# Redesigning a helical minibinder against TusD

The binder covers a patch of its target where a greasy helical face is bordered by charged and polar residues. The target is sulfurtransferase complex subunit TusD from unclassified Gammaproteobacteria, in a sequence that may be only one domain of the protein. TusD belongs to a sulfur relay that helps modify tRNA. All structures and outcomes here come from a structure prediction model; no assay has measured binding.

Target sequence: MKISVVVQGSPYSQCCASALAYTEAALESGHEISRVFFHQDGVLVANHFSSPPQDEPDIGKMWSELAEKHELELVVCITSASRRGILDEAESNRNDSKSYNLAANFIVGGLGLLMDAVLESDRAITFGG

Starting binder sequence: SMEPAREAAEAKKKMKTYQDGVRILKAFKRGMEAMEGQKPSEEEVDFAVSVILSIADKMNALQ

Here is the predicted structure of the unmutated complex.
Amino acid sequence: MKISVVVQGSPYSQCCASALAYTEAALESGHEISRVFFHQDGVLVANHFSSPPQDEPDIGKMWSELAEKHELELVVCITSASRRGILDEAESNRNDSKSYNLAANFIVGGLGLLMDAVLESDRAITFGG
Amino acid sequence: SMEPAREAAEAKKKMKTYQDGVRILKAFKRGMEAMEGQKPSEEEVDFAVSVILSIADKMNALQ
């Protein structure tokens, strides 16, 4: 089965952790993941400057590592990301920022990437909202 | 027995509804890409996402 995953809740919420656990379990069960699309507060997971307390899991790092291991596409919504100060190099330049903070293995993308994922998937699963 | 013929007719109807969903999403994609090029509000993007997921749910129910 090919699955698209949509994450709307922040990295500080249970829904983001649940989405990570679901995605990992789906991959271990032999399913394919089309894309993981982060929307609304979910884009905060891709803030490279986030530094959780030592006794808390680093959910953003866990997503990035899962993506590297399985070659997942982790897409943050361009509008949600920009509003929340999550920028890649291109968006940083458009906003006249001196730096950018998009974490490794995430990309900034639009609704076209979500729609492509939905069109090629057997199922779309949403966490949060 | 009418059971196999009824099952075949239902499957054909589901496939057409699924194909209509695909066609609608493809047309919607062109509009959404145009909207995103004009710096939409977050509310407009949130609405668009909800529509995409609603159509996806309809398509998933056909499988």

At the center of the site are target Leu111, Leu114, Met115, Val118 and Leu119, all on helices. Arg83 and Arg84 lie toward one side with Thr79, while His39 and Gln40 line another part. Val6 and Arg123 come from strands. The 63-residue binder meets this surface mainly with its second and third helices. Val22, Leu25, Phe28 and Met32 supply nonpolar contacts from helix 2, and Val45, Val49, Ile52, Leu53 and Ala56 do so from helix 3. Around them, Lys29 pairs with target Asp116, Glu42 with the two arginines, and Asp46 hydrogen-bonds to His39.

## K29M

The first variant replaced Lys29, on helix 2, with methionine. Its modelled interaction was far weaker, so the starting design remained the running best. Lys29 had packed against target Met115 and formed a salt bridge with Asp116; the variant had no reliable docked arrangement. Methionine is long and nonpolar but uncharged, so losing the partner for Asp116 probably mattered.

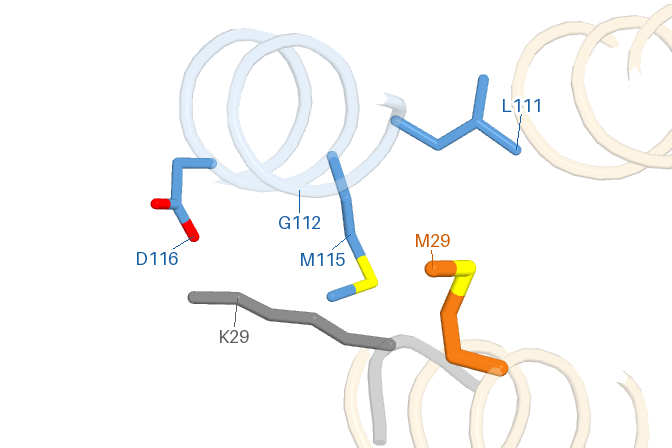
Close-up of K29M with target Leu111, Gly112, Met115 and Asp116; the old side chain is gray, the new one orange and the target blue. Dashes in these pictures mark polar contacts in a single prediction; the description keeps to bonds found in a majority of the models.

## K29S and V49Q

This variant put serine at position 29 and glutamine at position 49, on helix 3. It ranked far worse and was dropped. Lys29 again lost its salt bridge to Asp116, while Val49 had packed against target His39 and Leu114. Neither new side chain was placed dependably. Serine lacks the charge, and glutamine brings polarity to a partly nonpolar site, but the pair cannot be separated.

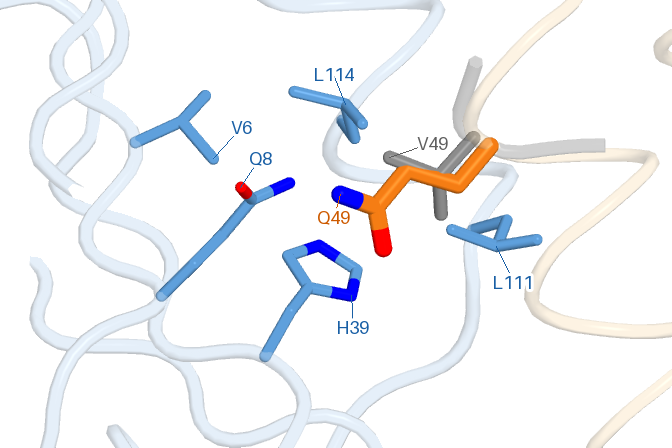
Close-up of V49Q with target Val6, Gln8, His39, Leu111 and Leu114.

## F28Y and P40G

Here Phe28 on helix 2 became tyrosine and Pro40, in a loop, became glycine. Predicted binding was essentially unchanged, and the running best stayed in place. Tyr28 made only slight contact with target Met115, where phenylalanine had packed closely, and residue 40 grazed Thr79 before and after. Glu36 also lost its contacts with Gly110 and Leu111. Tyrosine keeps the aromatic ring, which may help explain the tolerance.

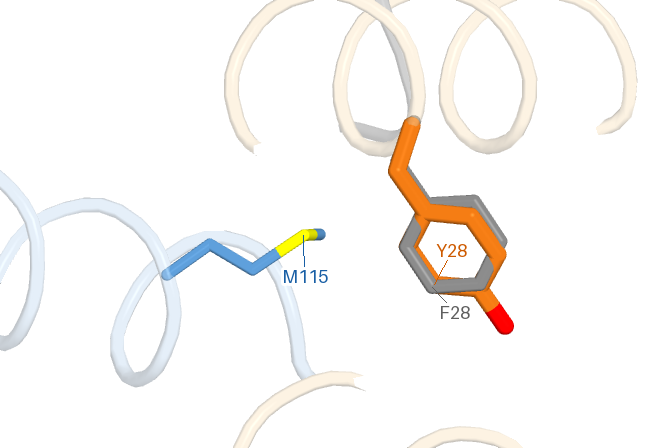
Close-up of F28Y with target Met115.

## V22I and E36L

The next variant paired isoleucine at position 22, on helix 2, with leucine at loop position 36. It was predicted to impair binding and was not kept. Val22 had packed against target Leu119; Glu36 had touched Gly110 and Leu111, with a side-chain hydrogen bond to the Leu111 backbone. The variant's own docking was uncertain. Leucine cannot make that hydrogen bond, a possible cost, though the mutations were not separated here.

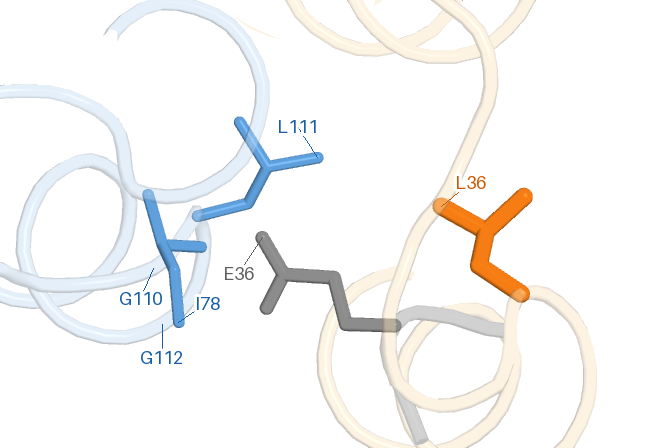
Close-up of E36L, laid onto the earlier design's pose, with target Ile78, Gly110, Leu111 and Gly112.

## K26E and A56T

Lys26 on helix 2 became glutamate, and Ala56 on helix 3 became threonine. The variant ranked worse, leaving the running best unchanged. Lys26 had only grazed target Leu119, and Glu26 made no steady contact. At position 56, packing against Val118 was reduced to a light touch. Asp46 lost His39 and Asn60 lost Arg123 as well. Threonine's added size and polarity may fit poorly beside Val118, but either mutation could be responsible.

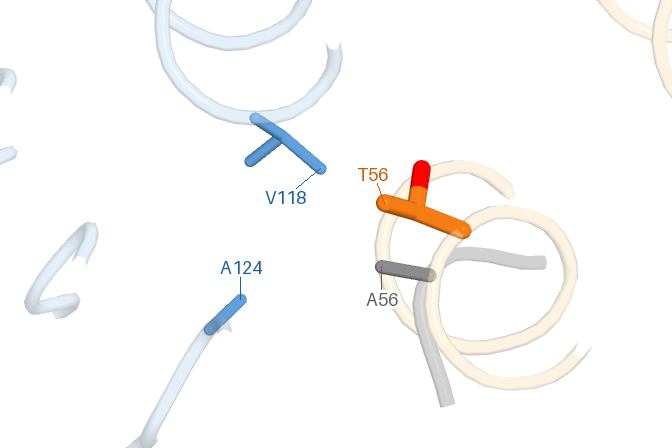
Close-up of A56T with target Val118 and Ala124.

## E42W, V45Q and D46Q

Three neighboring helix 3 residues changed together: Glu42 to tryptophan, and Val45 and Asp46 to glutamine. Affinity was expected to fall sharply, and the variant was rejected. Glu42 had bridged target Arg83 and Arg84, Val45 had packed against Thr79 and Leu111, and Asp46 had bound His39 and touched Gln40. None of these contacts could be confirmed in the variant. Removing two acidic side chains beside basic residues is a plausible cause, but the share of each mutation is unknown.

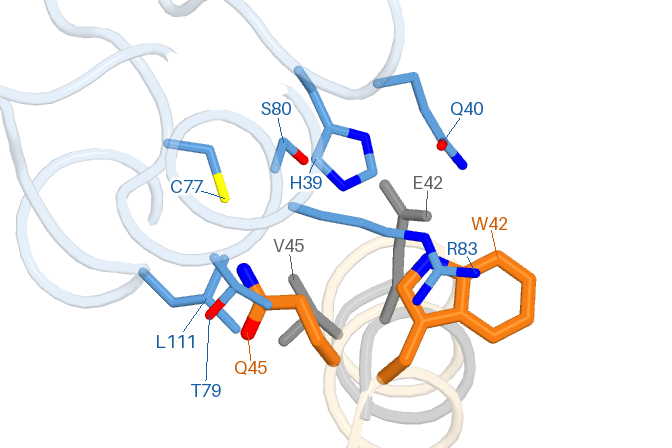
Close-up of E42W and V45Q with target His39, Gln40, Cys77, Thr79, Ser80, Arg83 and Leu111.

## L53H and N60D

On helix 3, Leu53 became histidine and Asn60 became aspartate. The modelled interaction became far stronger, and this variant became the running best. His53 exchanged packing against target Val6 for a hydrogen bond to Thr126. Asp60 only brushed Asp122, whereas Asn60 had packed against Arg123. Glu42 gained a hydrogen bond to Ser80, but Met32 and Glu36 lost contacts around Leu111. These mixed changes do not account for so large a gain, nor do they show which mutation produced it.

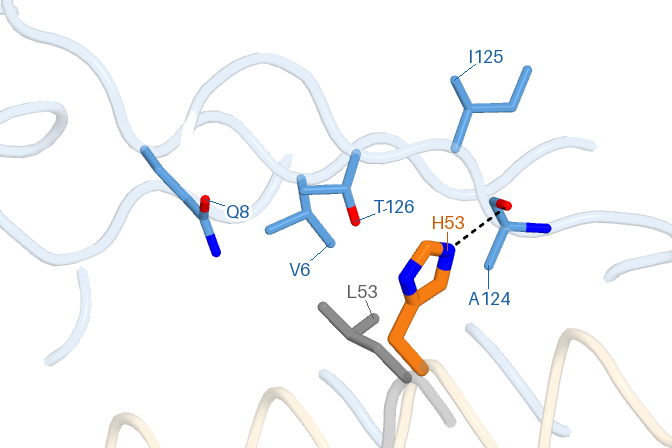
Close-up of L53H with target Val6, Gln8, Ala124, Ile125 and Thr126.

## M32S and I52E

Built on the new running best, this variant put serine at position 32 on helix 2 and glutamate at position 52 on helix 3. It ranked far worse and was discarded. Met32 had packed against target Met115, and Ile52 against both Leu114 and Met115. With the mutations, no trustworthy interface emerged. A charged side chain among nonpolar residues is a likely burden, although the loss of Met32 may have contributed.

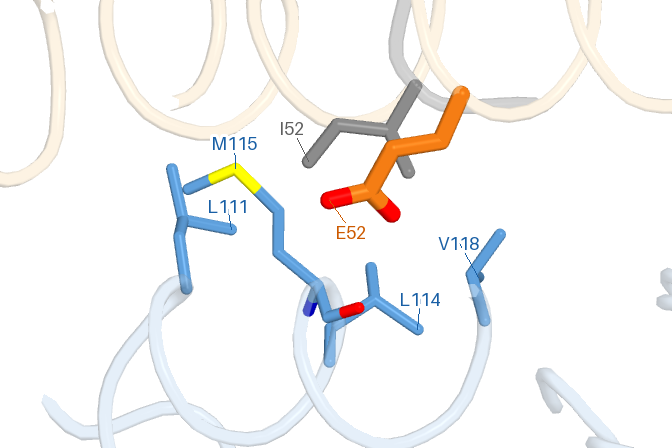
Close-up of I52E, laid onto the earlier design's pose, with target Leu111, Leu114, Met115 and Val118.

## V22L and K26G

Two helix 2 positions changed: Val22 to leucine and Lys26 to glycine. Binding was predicted to be severely impaired, so neither mutation was carried forward. Both original residues had packed against target Leu119, and the model could not place their replacements with confidence. Glycine has no side chain to cover Leu119 and tends to loosen helices, which may have hurt; the effect of leucine remains unresolved.

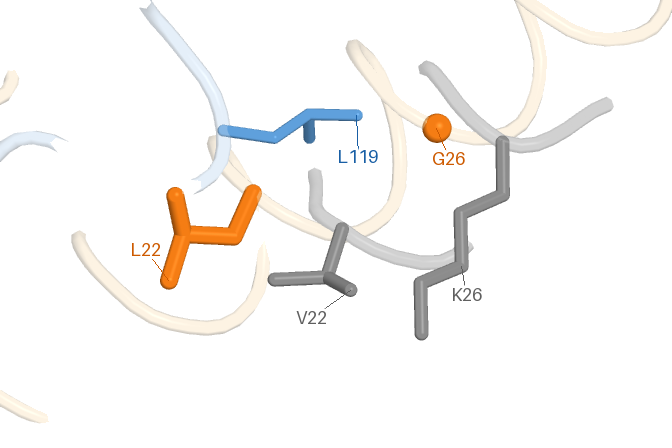
Close-up of V22L and K26G with target Leu119.

## V45I

Only Val45, on helix 3, changed in this variant, to the slightly larger isoleucine. It ranked far worse, and valine stayed. Val45 had packed against target Thr79; Ile45 instead reached His39, Cys77 and Leu111, while Val49 lost Leu114. The extra bulk may have disturbed neighboring packing, though the new contacts alone would not suggest so large a drop.

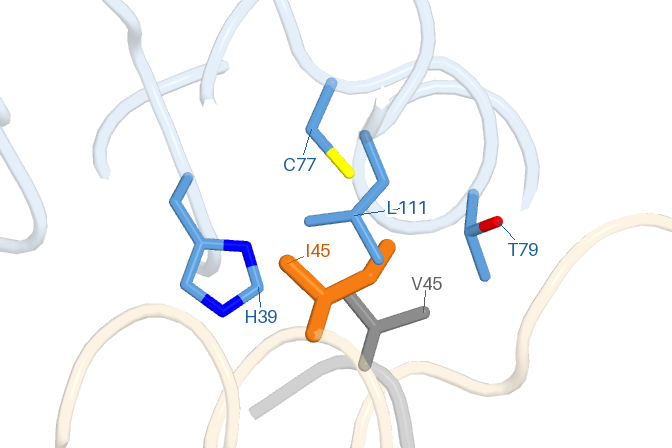
Close-up of V45I with target His39, Cys77, Thr79 and Leu111.

## P40F

Loop residue Pro40 became phenylalanine. Expected affinity was much reduced, and the running best held. Proline had made only slight contact with target Thr79, and the variant gave no dependable pose to compare. A large aromatic side chain may have been hard to accommodate here, but the contacts do not establish why.

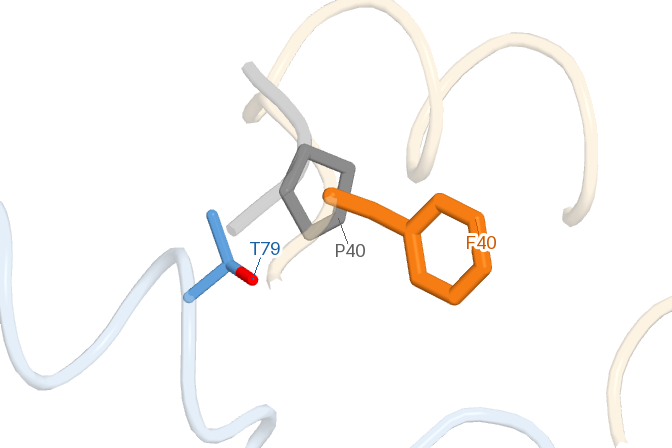
Close-up of P40F with target Thr79.

## K12L, P40F and V45I

This variant combined P40F and V45I with a helix 1 mutation, Lys12 to leucine. It was predicted to improve binding and became the running best. Residue 12 had no steady target contact before or after, and Phe40 only skimmed Thr79. Ile45 kept Thr79 and added Leu111. Met2 also gained Leu111, Leu25 gained Met115 and Ala56 gained Val118, while Met32 lost Met115. The broader nonpolar contact may have helped, but why the combination succeeded where P40F and V45I had each failed alone is not clear.

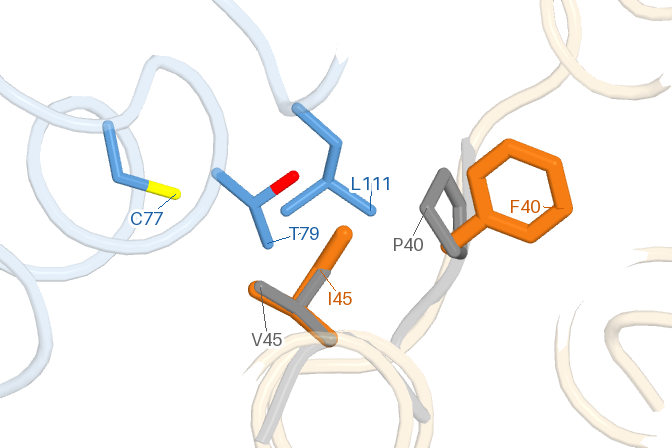
Close-up of P40F and V45I with target Cys77, Thr79 and Leu111.

## H53L

At position 53, histidine was changed back to leucine, with the other accumulated mutations retained. The variant ranked better and became the running best. His53 had hydrogen-bonded to target Thr126 and packed against it; Leu53 kept the packing, lost the hydrogen bond and regained Val6. In this background, a nonpolar side chain beside Val6 seems worth more than that polar contact.

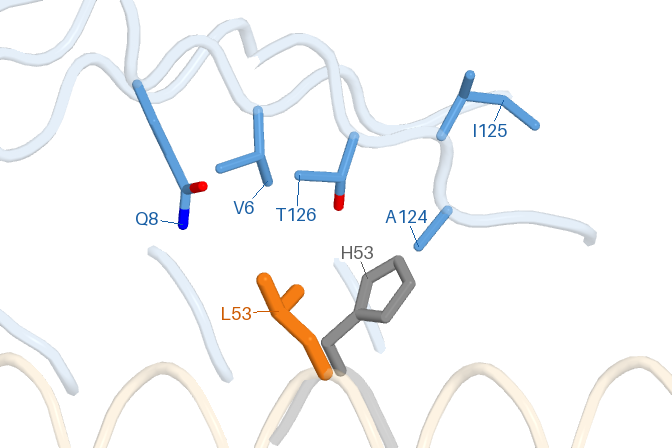
Close-up of H53L with target Val6, Gln8, Ala124, Ile125 and Thr126.

## I45T and D57N

Helix 3 now received threonine at position 45 and asparagine at position 57. The predicted interaction was about as strong as before, so the running best was retained. Thr45 gave up Leu111 but kept its packing against target Thr79 and added a hydrogen bond there. Residue 57 grazed Ala124 in both designs. The polar gain may have offset the lost nonpolar contact.

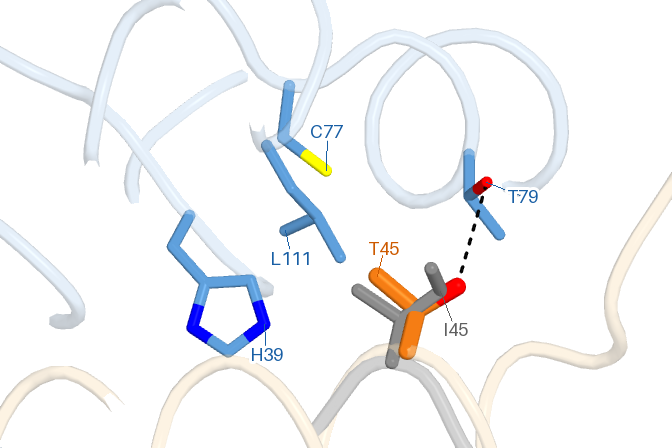
Close-up of I45T with target His39, Cys77, Thr79 and Leu111.

## M2A and I52K

Met2, near the binder's start, became alanine, and Ile52 on helix 3 became lysine. The modelled interaction weakened drastically, and the variant was set aside. Met2 had packed against target Leu111; Ile52 had covered Leu111, Leu114 and Met115. No reliable contacts replaced them. Lysine's charge is poorly suited to that nonpolar cluster, though trimming Met2 could also have contributed.

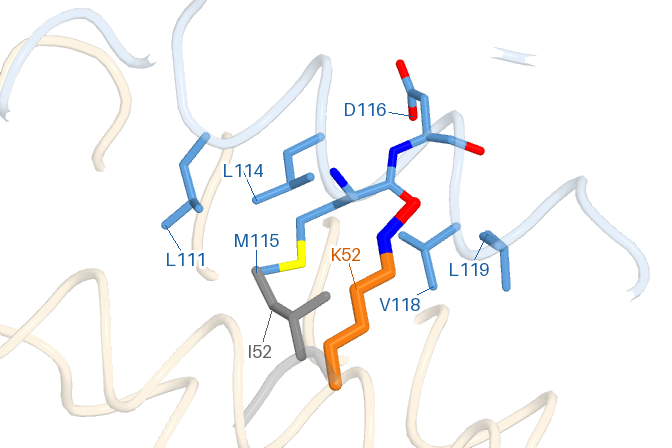
Close-up of I52K with target Leu111, Leu114, Met115, Asp116, Val118 and Leu119.

## L25V and D60W

Leu25 on helix 2 became valine, while Asp60 on helix 3 became tryptophan. Predicted affinity barely moved, and the variant did not displace the running best. Val25 kept target Met115 and Leu119 but lost Val118. Asp60 had packed against Arg123 and hydrogen-bonded to the Ala124 backbone; Trp60 spread from Val118 to Ala124 and hydrogen-bonded to the Ser121 backbone instead. Tryptophan's larger surface may have balanced the losses, but more contact brought no clear gain.

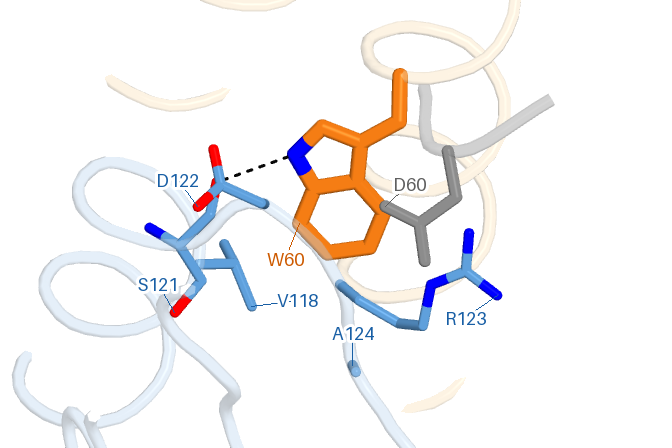
Close-up of D60W with target Val118, Ser121, Asp122, Arg123 and Ala124.

## V22I

The last variant changed Val22, on helix 2, to isoleucine alone. It ranked level with the running best, which was kept. Both side chains packed against target Leu119. Their similar size and nonpolar character fit the neutral result.

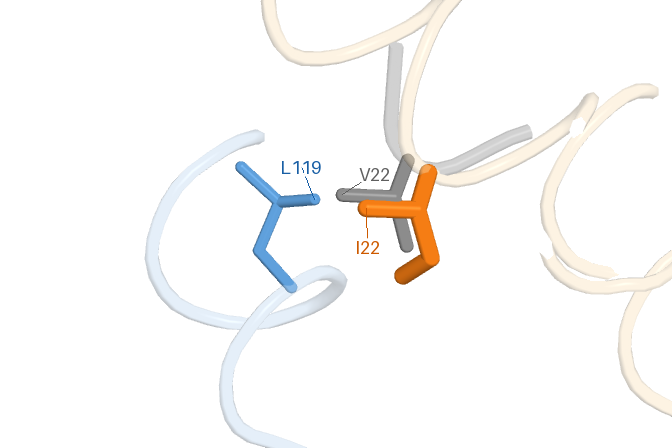
Close-up of V22I with target Leu119.

## The best design

The overall best was the H53L variant, predicted to bind far better than the starting design. It differs from that design by K12L, P40F, V45I and N60D; position 53 is leucine, as at the outset.

Final binder sequence: SMEPAREAAEALKKMKTYQDGVRILKAFKRGMEAMEGQKFSEEEIDFAVSVILSIADKMDALQ

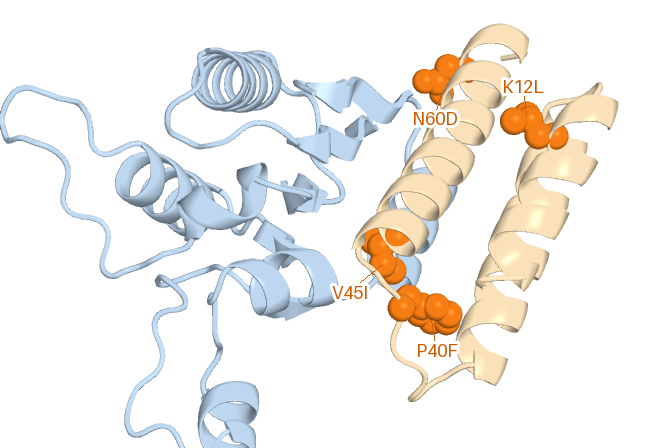
The whole final complex, with the target pale blue, the binder pale orange and side chains that differ from the start shown as orange spheres.

## What this target wants from a binder

The predictions favor a nonpolar core framed by matched charges. Lys29 has the clearest charged role, opposite target Asp116: methionine alone failed there, and serine failed alongside V49Q. Glu42 and Asp46 suit the arginines and His39, but they were tested only together with Val45, so their separate value is open.

Nonpolar side chains are favored at positions 49 and 52, over target Leu111, Leu114 and Met115. Both charged replacements at 52 fared badly, though always with a second mutation. Leucine outranked histidine at 53 when tested alone in the later background. Position 22 accepts valine or isoleucine against Leu119, and phenylalanine at 28 suits Met115, with tyrosine apparently tolerated.

Other positions depend on their surroundings. Isoleucine at 45 failed alone, yet appeared in a better combination, where threonine later proved comparable. Phenylalanine at 40 likewise failed alone. Aspartate at 60 arrived with a large gain but was never isolated, and tryptophan there did about as well alongside L25V.

The main things to avoid are losing the positive charge facing Asp116 and placing charge within the Leu111, Leu114 and Met115 cluster. It is also unwise to judge a mutation by its contact list alone, or to assume that its effect will carry over to another background.